# Shaping a minibinder against a bacterial YdeI/OmpD-associated protein

The target, a bacterial YdeI/OmpD-associated family protein or one domain of it: MTDLGDNLAVWHGASESVEGVPAIRAEHVQAWRDWLSANSYTVPEIWLIIHDRGAGTPSVGFHDAIEHALCFGWVDSRAVRRDHDSVYVAFAPRHPSTVWGPASRRRAERMIEAGLMRPPGQHLIDQARAAGTWEAPKDARARS

The starting design, a 64-residue minibinder: MSIEEKIKEIAEEALRVAKENGFTEVEREFYLDRFEDVGGYFTERDLEIARELLKEVKEEAKKR

Computed backbone of the complex, before any changes:
């Protein structure tokens, strides 16, 4: 049946869920960006099914998925094995107080330079800069 | 959670997953990205520890 948000079986290619959260497919980057554009403001979490490149099932790749999620203010959080050549990767909005790591900062910079950053992602970056959580501390030694 | 504890937690989860079934390509990418993203907060010693653990994860993932 067909109501988006009420039944996982009817969401765009989503016939699965993990822990009560819908799992969806995106065959390529534009499909993933289209989903994020339509849903990232209202959906609290989704699993993205990502296949290995040699699997024979079209799928956006992991690095593309996290780069474009960041543009919409979303982040990956955990991974659960789906089968021998695919994984569920959880995506949800990034919390505004989360400190940005070096990989995340480089990713954001690439997306800005490419003209692909969207307002929600830029807003989180602006907030992090204002709050002092954009730049990693110079010395992060554990104190024991 | 301290940064050192975050490194250990990531490494332990990655090793557990790899030992059970090896890694898919996506799992390898996921755990490598997490290591790299916490690395800018660590001392050189913490980074060396993380690199050593990452080598173990990569070696476990190569056992088919």
């Amino acid at each position: 049946m067909t109501d988006l948000g009420d039944n996982l079986a009817v969401w765009h290619g989503a016939s699965e869920s993990v822990e009560g959260v819908p799992a969806i497919r995106a065959e390529h980057v534009q499909a993933w960006r289209d989903w994020l554009s339509a849903n990232s403001y209202t959906v609290p979490e989704i699993w993205l099914i990502i296949h290995d490149r040699g699997a024979g099932t079209p799928s956006v790749g992991f690095h593309d998925a996290i780069e474009h999620a960041l543009c919409f203010g979303w982040v990956d959080s955990r991974a659960v094995r789906r089968d021998h050549d695919s994984v569920y990767v959880a995506f949800a909005p990034r919390h505004p107080s989360t400190v940005w790591g070096p990989a995340s900062r480089r990713r954001a910079e690439r997306m800005i330079e490419a003209g692909l950053m969207r307002p929600p992602g830029q807003h989180l970056i602006d907030q992090a800069r204002a709050a002092g959580t954009w730049e990693a501390p110079k010395d992060a030694r554990a104190r024991s | 959670m301290s940064i050192e504890e975050k490194i250990k937690e990531i490494a332990e989860e990655a090793l557990r997953v790899a030992k059970e079934n090896g890694f898919t390509e996506v799992e390898r990418e996921f755990y490598l990205d997490r290591f790299e993203d916490v690395g800018g907060y660590f001392t050189e010693r913490d980074l060396e520890i993380a690199r050593e653990l990452l080598k173990e994860v990569k070696e476990e993932a190569k056992k088919r």

The target's site combined strands bearing Ile50, Asp76 to Ala79, Arg81 and Val87, a loop bearing Asp52 and Arg53, and helices bearing Phe62, His63 and Pro102 to Arg107. The binder met this surface mainly through its second helix and the flanking loops. All structures and binding outcomes here came from computational prediction, not from measurement.

Each step mutated the current lead, meaning the best design so far, and was compared with it.

## Facing target Arg53, Phe62 and Arg81

Step 1 introduced p.Phe23Ser/p.Glu29Gln, and predicted binding was essentially unchanged. Binder Glu29 had formed a salt bridge with target Arg53 while resting against Phe62 and His63. Neutral glutamine kept only the packing, and position 23 merely grazed target Arg81 with either side chain. The pose also shifted, giving binder Glu20 a salt bridge to that arginine, which may have offset the missing one. The starting design remained the lead.

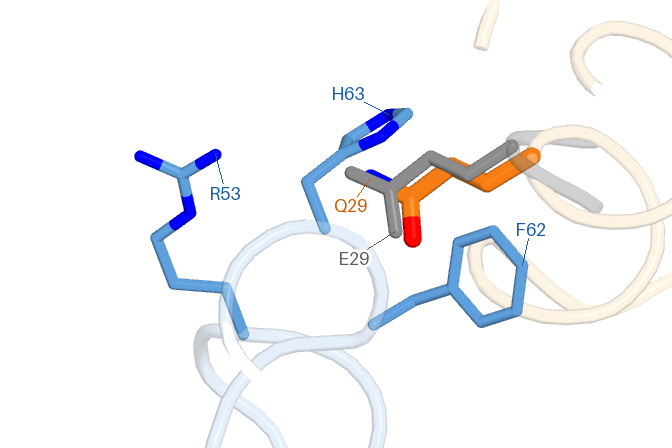
Binder p.Glu29Gln beside target Arg53, Phe62 and His63, with the old side chain in gray, the new one in orange and target residues in blue. Here and below, any dashes link polar atoms that lie close in one sampled model; some don't hold up in repeat predictions, and the text doesn't count them.

In step 2, p.Glu25Asp/p.Phe30Leu produced a predicted loss. The shorter Asp25 kept the backbone hydrogen bond to target Asp52, and stayed near its like charge, but no longer engaged Arg53. Binder Phe30 had covered target Phe62 and the strand from Ser77 to Ala79, whereas leucine reached only Phe62. Reduced reach at either position could explain the result, and neither mutation was kept.

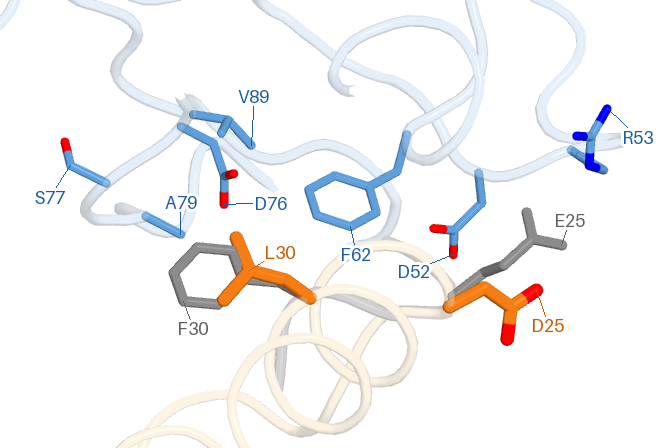
Binder p.Glu25Asp/p.Phe30Leu, with target residues including Asp52, Arg53, Phe62, Ser77 and Ala79.

With p.Glu27Val/p.Glu29Tyr, step 3 was predicted to bind far worse. Binder Glu27 had lain against target Val87 and paired with Arg81, so this variant removed the acidic partners of both Arg81 and Arg53. That is a plausible cause, but the variant could not be placed reliably, leaving its new contacts unknown.

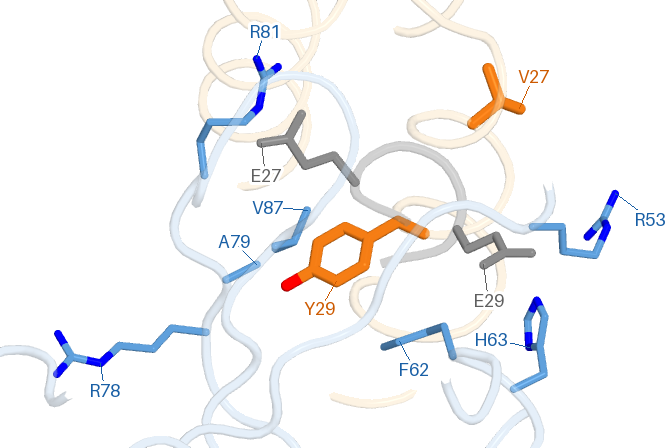
Binder p.Glu27Val/p.Glu29Tyr laid onto the earlier design's pose, near target Arg53, Phe62, His63, Arg81 and Val87.

Step 4, p.Glu27Asp/p.Arg34Lys, also underperformed heavily in silico. Both charges were preserved, but aspartate is shorter than glutamate, and lysine lacks the flat guanidinium group of arginine. Binder Arg34 had leaned on target Ser77 and hydrogen-bonded to its backbone. With no dependable pose, the idea that shape mattered as well as charge remained an inference. Both variants from steps 3 and 4 were dropped.

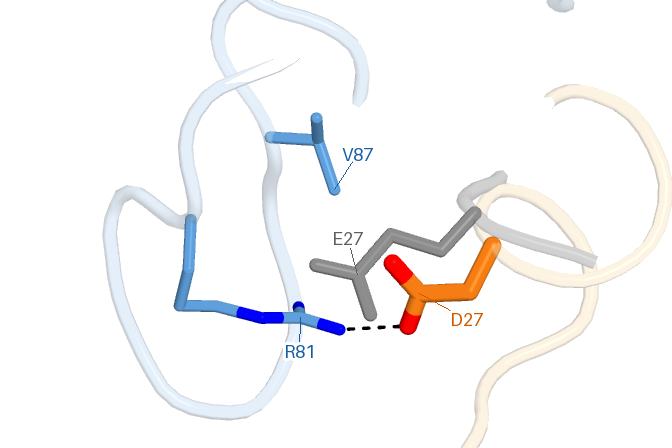
Binder p.Glu27Asp next to target Arg81 and Val87.

## The target's Gly101 region and the binder's outer positions

Step 5 made p.Glu36Leu/p.Asp37Ile, for a large predicted loss. Binder Glu36 had only brushed the target, but Asp37 had hydrogen-bonded to the backbone of target Ala103 and Ser104 and to the serine side chain. Acidic groups suit the exposed amides at the start of a helix, a role isoleucine cannot fill. This made position 37 the likelier cause, although the pair was not separated and the binding mode became uncertain. The lead stood.

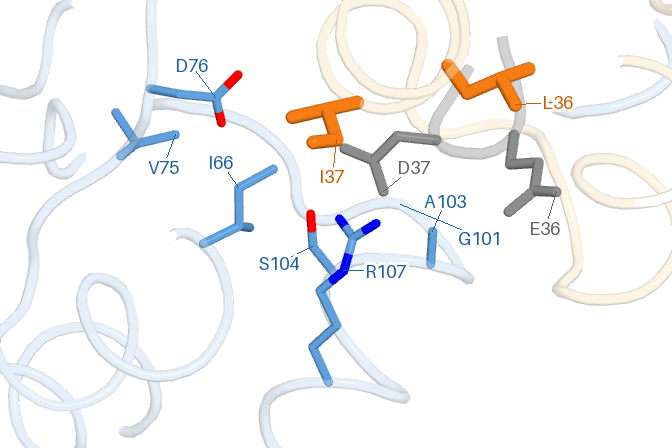
Binder p.Glu36Leu/p.Asp37Ile, with target residues including Gly101, Ala103, Ser104 and Arg107.

The single mutation of step 6, p.Tyr41Asp, improved predicted binding. In the loop after the binder's second helix, Tyr41 had touched target Val99, Ala136, Pro137 and Ala140, while aspartate made no lasting contact. Losing contacts does not explain a gain, though it suggested that this peripheral packing was dispensable. The variant became the current lead.

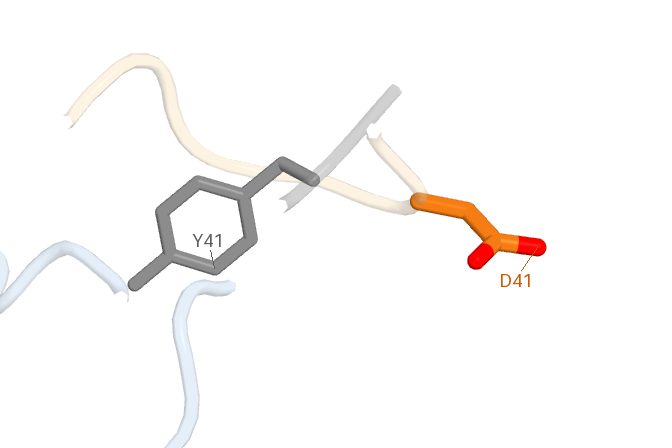
Binder p.Tyr41Asp with the old binder laid onto the new pose, and no target residue near enough to draw.

Step 7 added p.Gly39Leu/p.Lys55Glu and outperformed that lead in silico. Binder Gly39 had skimmed target Pro102, but leucine had no stable partner, nor did position 55 in the third helix before or after. Binder Glu27 lost its salt bridge to target Arg81, and binder Arg64 settled against that like-charged residue. These contacts offered no clear reason for the gain. Both mutations were carried forward.

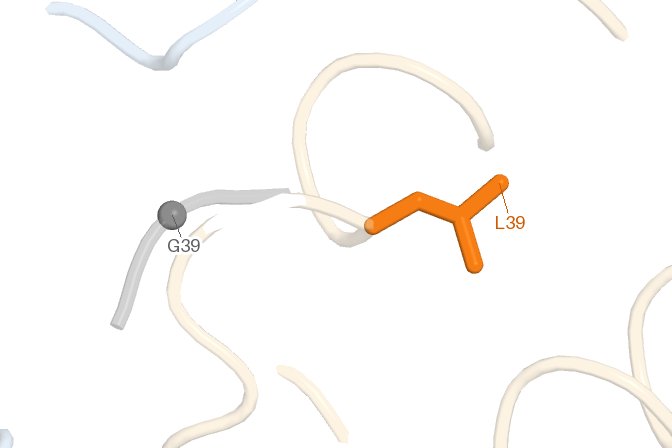
Binder p.Gly39Leu with the old binder laid onto the new pose, and no target residue within drawing range.

## Along the binder's second helix

Predicted binding held level in step 8, with p.Asp33Ser/p.Gly40Asp. Binder Asp33 had formed a salt bridge with target Arg107 while lying close to the like charge of Asp76. Serine gave up both the attraction and the repulsion, which may have roughly cancelled, and rested on target Phe62. Binder Asp40 made fuller contact with target Pro102 than glycine had. The pair was not adopted.

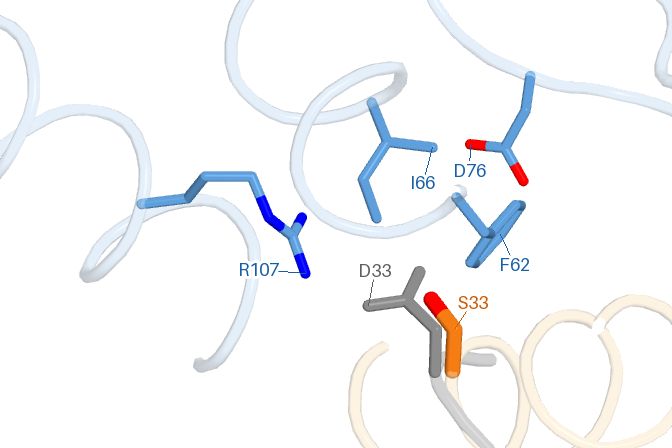
Binder p.Asp33Ser among target Phe62, Ile66, Asp76 and Arg107.

Step 9 tried p.Asp33Asn alone, again with no appreciable predicted change. The amide replaced the salt bridge to target Arg107 with a hydrogen bond, touched Phe62 and removed the like-charge pairing with Asp76. In this background the exchange appeared even, and the lead kept Asp33.

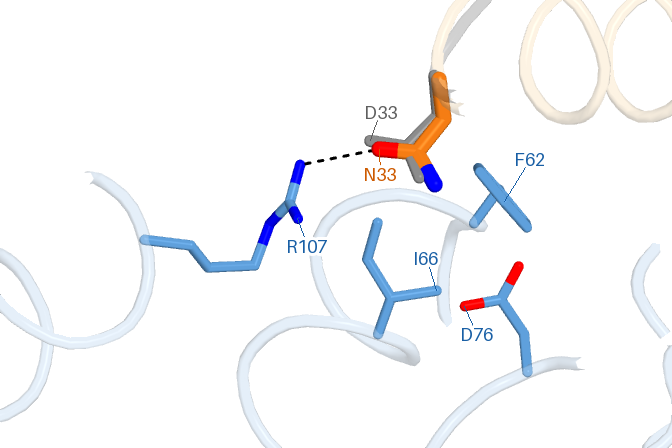
Binder p.Asp33Asn facing target Phe62, Ile66, Asp76 and Arg107.

In step 10, p.Glu29Ser sharply reduced predicted binding. Serine still touched target Phe62, but was too short and uncharged to replace the salt bridge to Arg53. Binder Glu27 regained its bridge to target Arg81 without rescuing the design. This lead therefore seemed to depend on Glu29, which stayed.

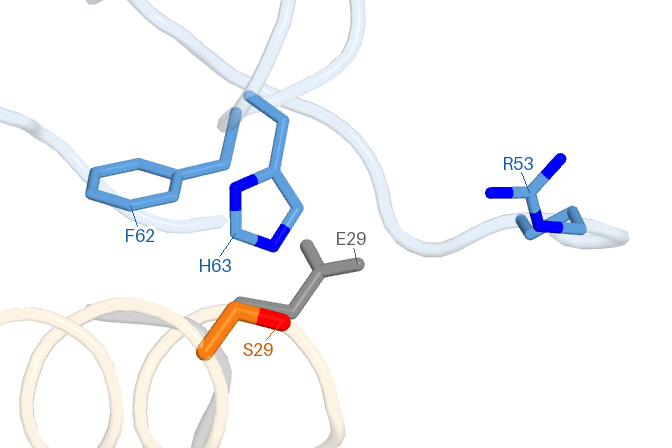
Binder p.Glu29Ser near target Arg53, Phe62 and His63.

A large predicted loss followed p.Glu27Thr/p.Glu36His in step 11. In the current lead, binder Glu27 lay against target Val87 and Glu36 hardly reached Ala103. Such modest contacts did not readily explain the outcome, and the variant yielded no trustworthy pose to inspect. It was set aside.

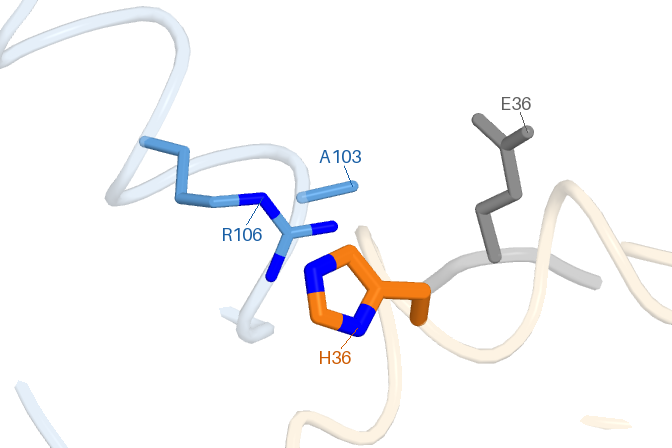
Binder p.Glu36His laid onto the earlier design's pose, beside target Ala103 and Arg106.

Step 12, p.Leu32Glu/p.Leu39Gly, brought a predicted gain. Binder position 32 had no persistent target contact as leucine or glutamate. The restored Gly39 again skimmed target Pro102, and binder Arg64 stopped pressing on target Arg81, though it stayed nearby. Added negative charge may have suited this arginine-rich site, but neither mutation could be credited alone. This became the current lead, retaining Asp41 and Glu55.

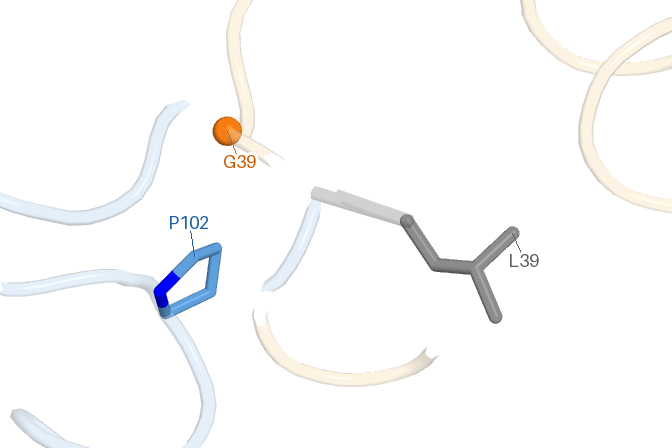
Binder p.Leu39Gly near target Pro102, with the old binder laid onto the new pose.

## Around target Phe62

The step 13 variant, p.Val17Ile/p.Glu29Gln, was predicted to bind much worse and was discarded. Position 17, in the binder's first helix, made no sustained target contact with either side chain. Gln29 preserved the packing against target Phe62 and His63 but lost the salt bridge to Arg53, the more evident explanation.

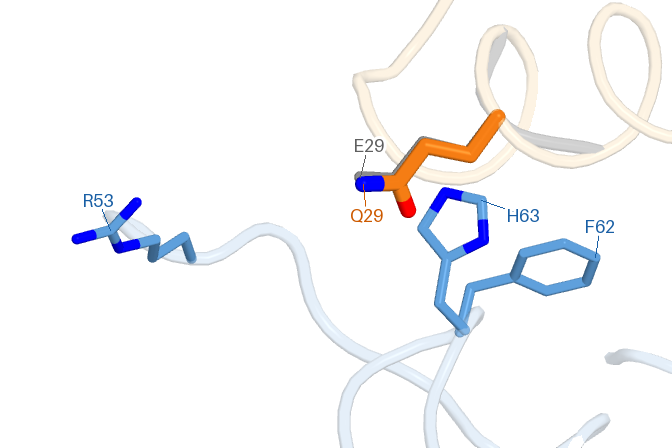
Binder p.Glu29Gln with target Arg53, Phe62 and His63.

Step 14 introduced p.Val26Gln/p.Gly39Ala, and predicted binding fell steeply. Binder Val26 had nestled among target Ile50, Phe62 and Val87, with a backbone hydrogen bond to Asp52. Glutamine retained only packing against Asp52 and Val87, and the binder's preceding loop rearranged its contacts. Ala39 touched the target only lightly, so a longer, polar side chain in the hydrophobic patch was the more probable cause. Neither mutation was kept.

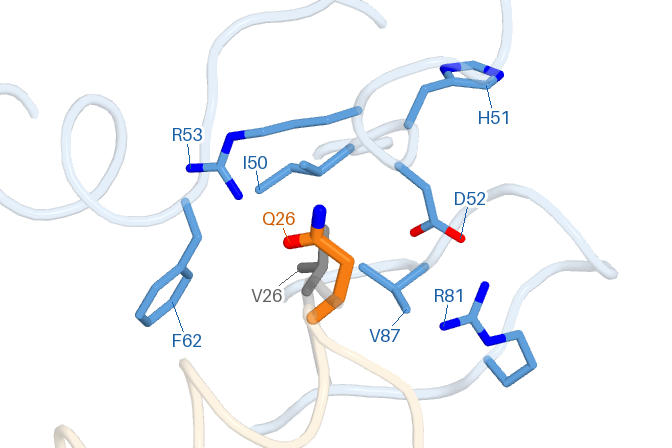
Binder p.Val26Gln, with target residues including Ile50, Asp52, Phe62 and Val87.

Step 15 revisited p.Asp33Asn, which this time underperformed in silico. As in step 9, a hydrogen bond replaced the salt bridge to target Arg107. Here, however, binder Asp33 already touched target Phe62, so asparagine may have had less to offer in return. Aspartate was retained.

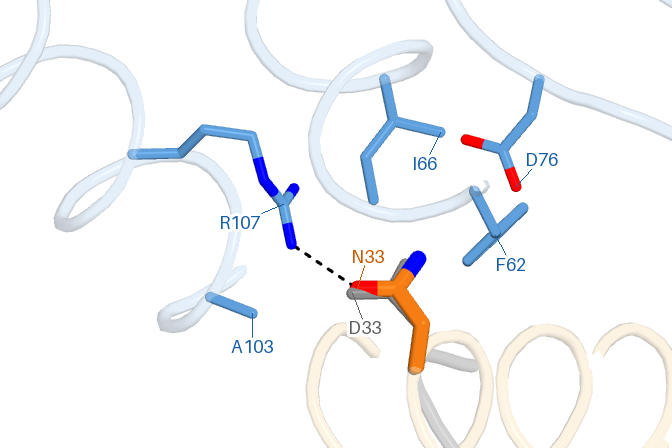
Binder p.Asp33Asn surrounded by target Phe62, Ile66, Asp76, Ala103 and Arg107.

For p.Phe30Lys/p.Phe42Tyr in step 16, predicted binding was greatly reduced. Binder Lys30 still lay against target Phe62, Arg78 and Ala79, and even added a salt bridge to Asp76 and a hydrogen bond to the Ser77 backbone. Binder position 42 had no regular target contact in either form. Together with step 2, this suggested that the broad aromatic ring at position 30 was worth more than new polar bonds. The lead was unaltered.

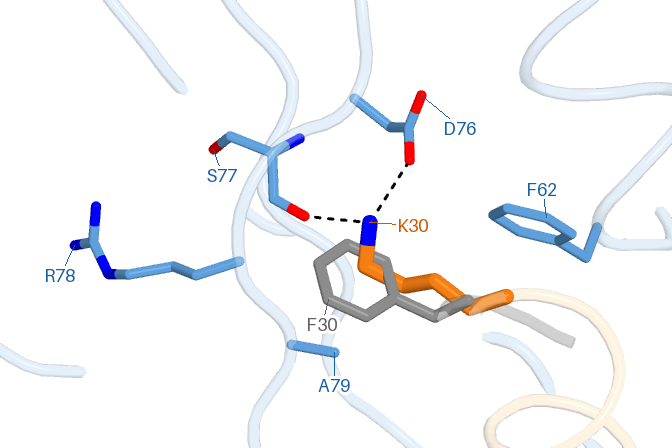
Binder p.Phe30Lys against target Phe62, Asp76, Ser77, Arg78 and Ala79.

Step 17 isolated p.Glu29Gln and gave a large predicted loss, so it was not adopted. Packing against target Phe62 and His63 survived while the Arg53 salt bridge disappeared, pointing to the charge itself as important in this lead. The tolerance seen in step 1 may have depended on the accompanying mutation, the shifted pose or the earlier background.

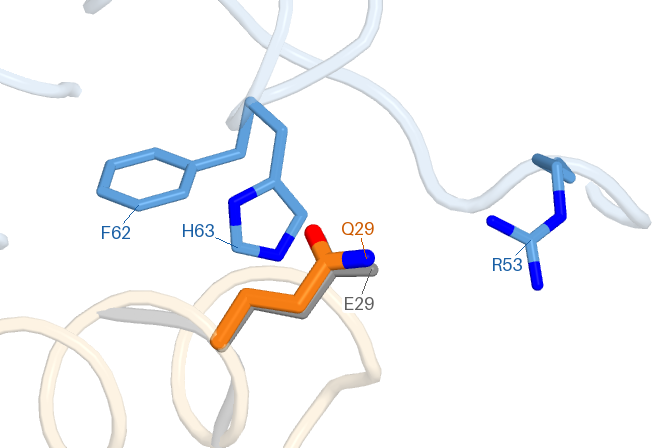
Binder p.Glu29Gln alongside target Arg53, Phe62 and His63.

## The interface as a whole

The best design came from step 12 and differed from the start by p.Leu32Glu/p.Tyr41Asp/p.Lys55Glu. It was predicted to bind far better than the starting design, with a confidently modelled interface.

Its sequence: MSIEEKIKEIAEEALRVAKENGFTEVEREFYEDRFEDVGGDFTERDLEIARELLEEVKEEAKKR

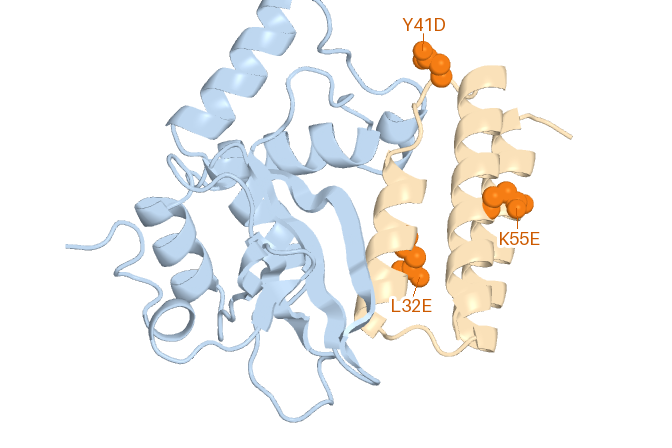
The whole final complex, with the target in pale blue, the binder in pale orange and side chains that differ from the start as orange spheres.

The predictions favored keeping the contact face of the binder's second helix intact. At its center, they favored a compact hydrophobic Val26 against target Ile50, Phe62 and Val87, and an aromatic Phe30 spanning target Phe62 and Ser77 to Ala79. Around these, they favored acidic binder residues: long glutamates at 25 and 29 for target Arg53, Glu27 beside Arg81 and Val87, and Asp37 at the Ala103 and Ser104 backbone. Binder Asp33, opposite target Arg107, was more forgiving, though neutral replacements never helped. Among these positions, only 29 and 33 were mutated alone, so the other preferences were less certain.

The retained mutations all added negative charge at positions without stable target contact, which may reflect a general fit to the site's arginines. What the predictions argued against was shortening or neutralizing the acids facing target Arg53, putting a hydrophobic group at binder position 37, or placing polar side chains at binder positions 26 and 30, even where they formed new bonds.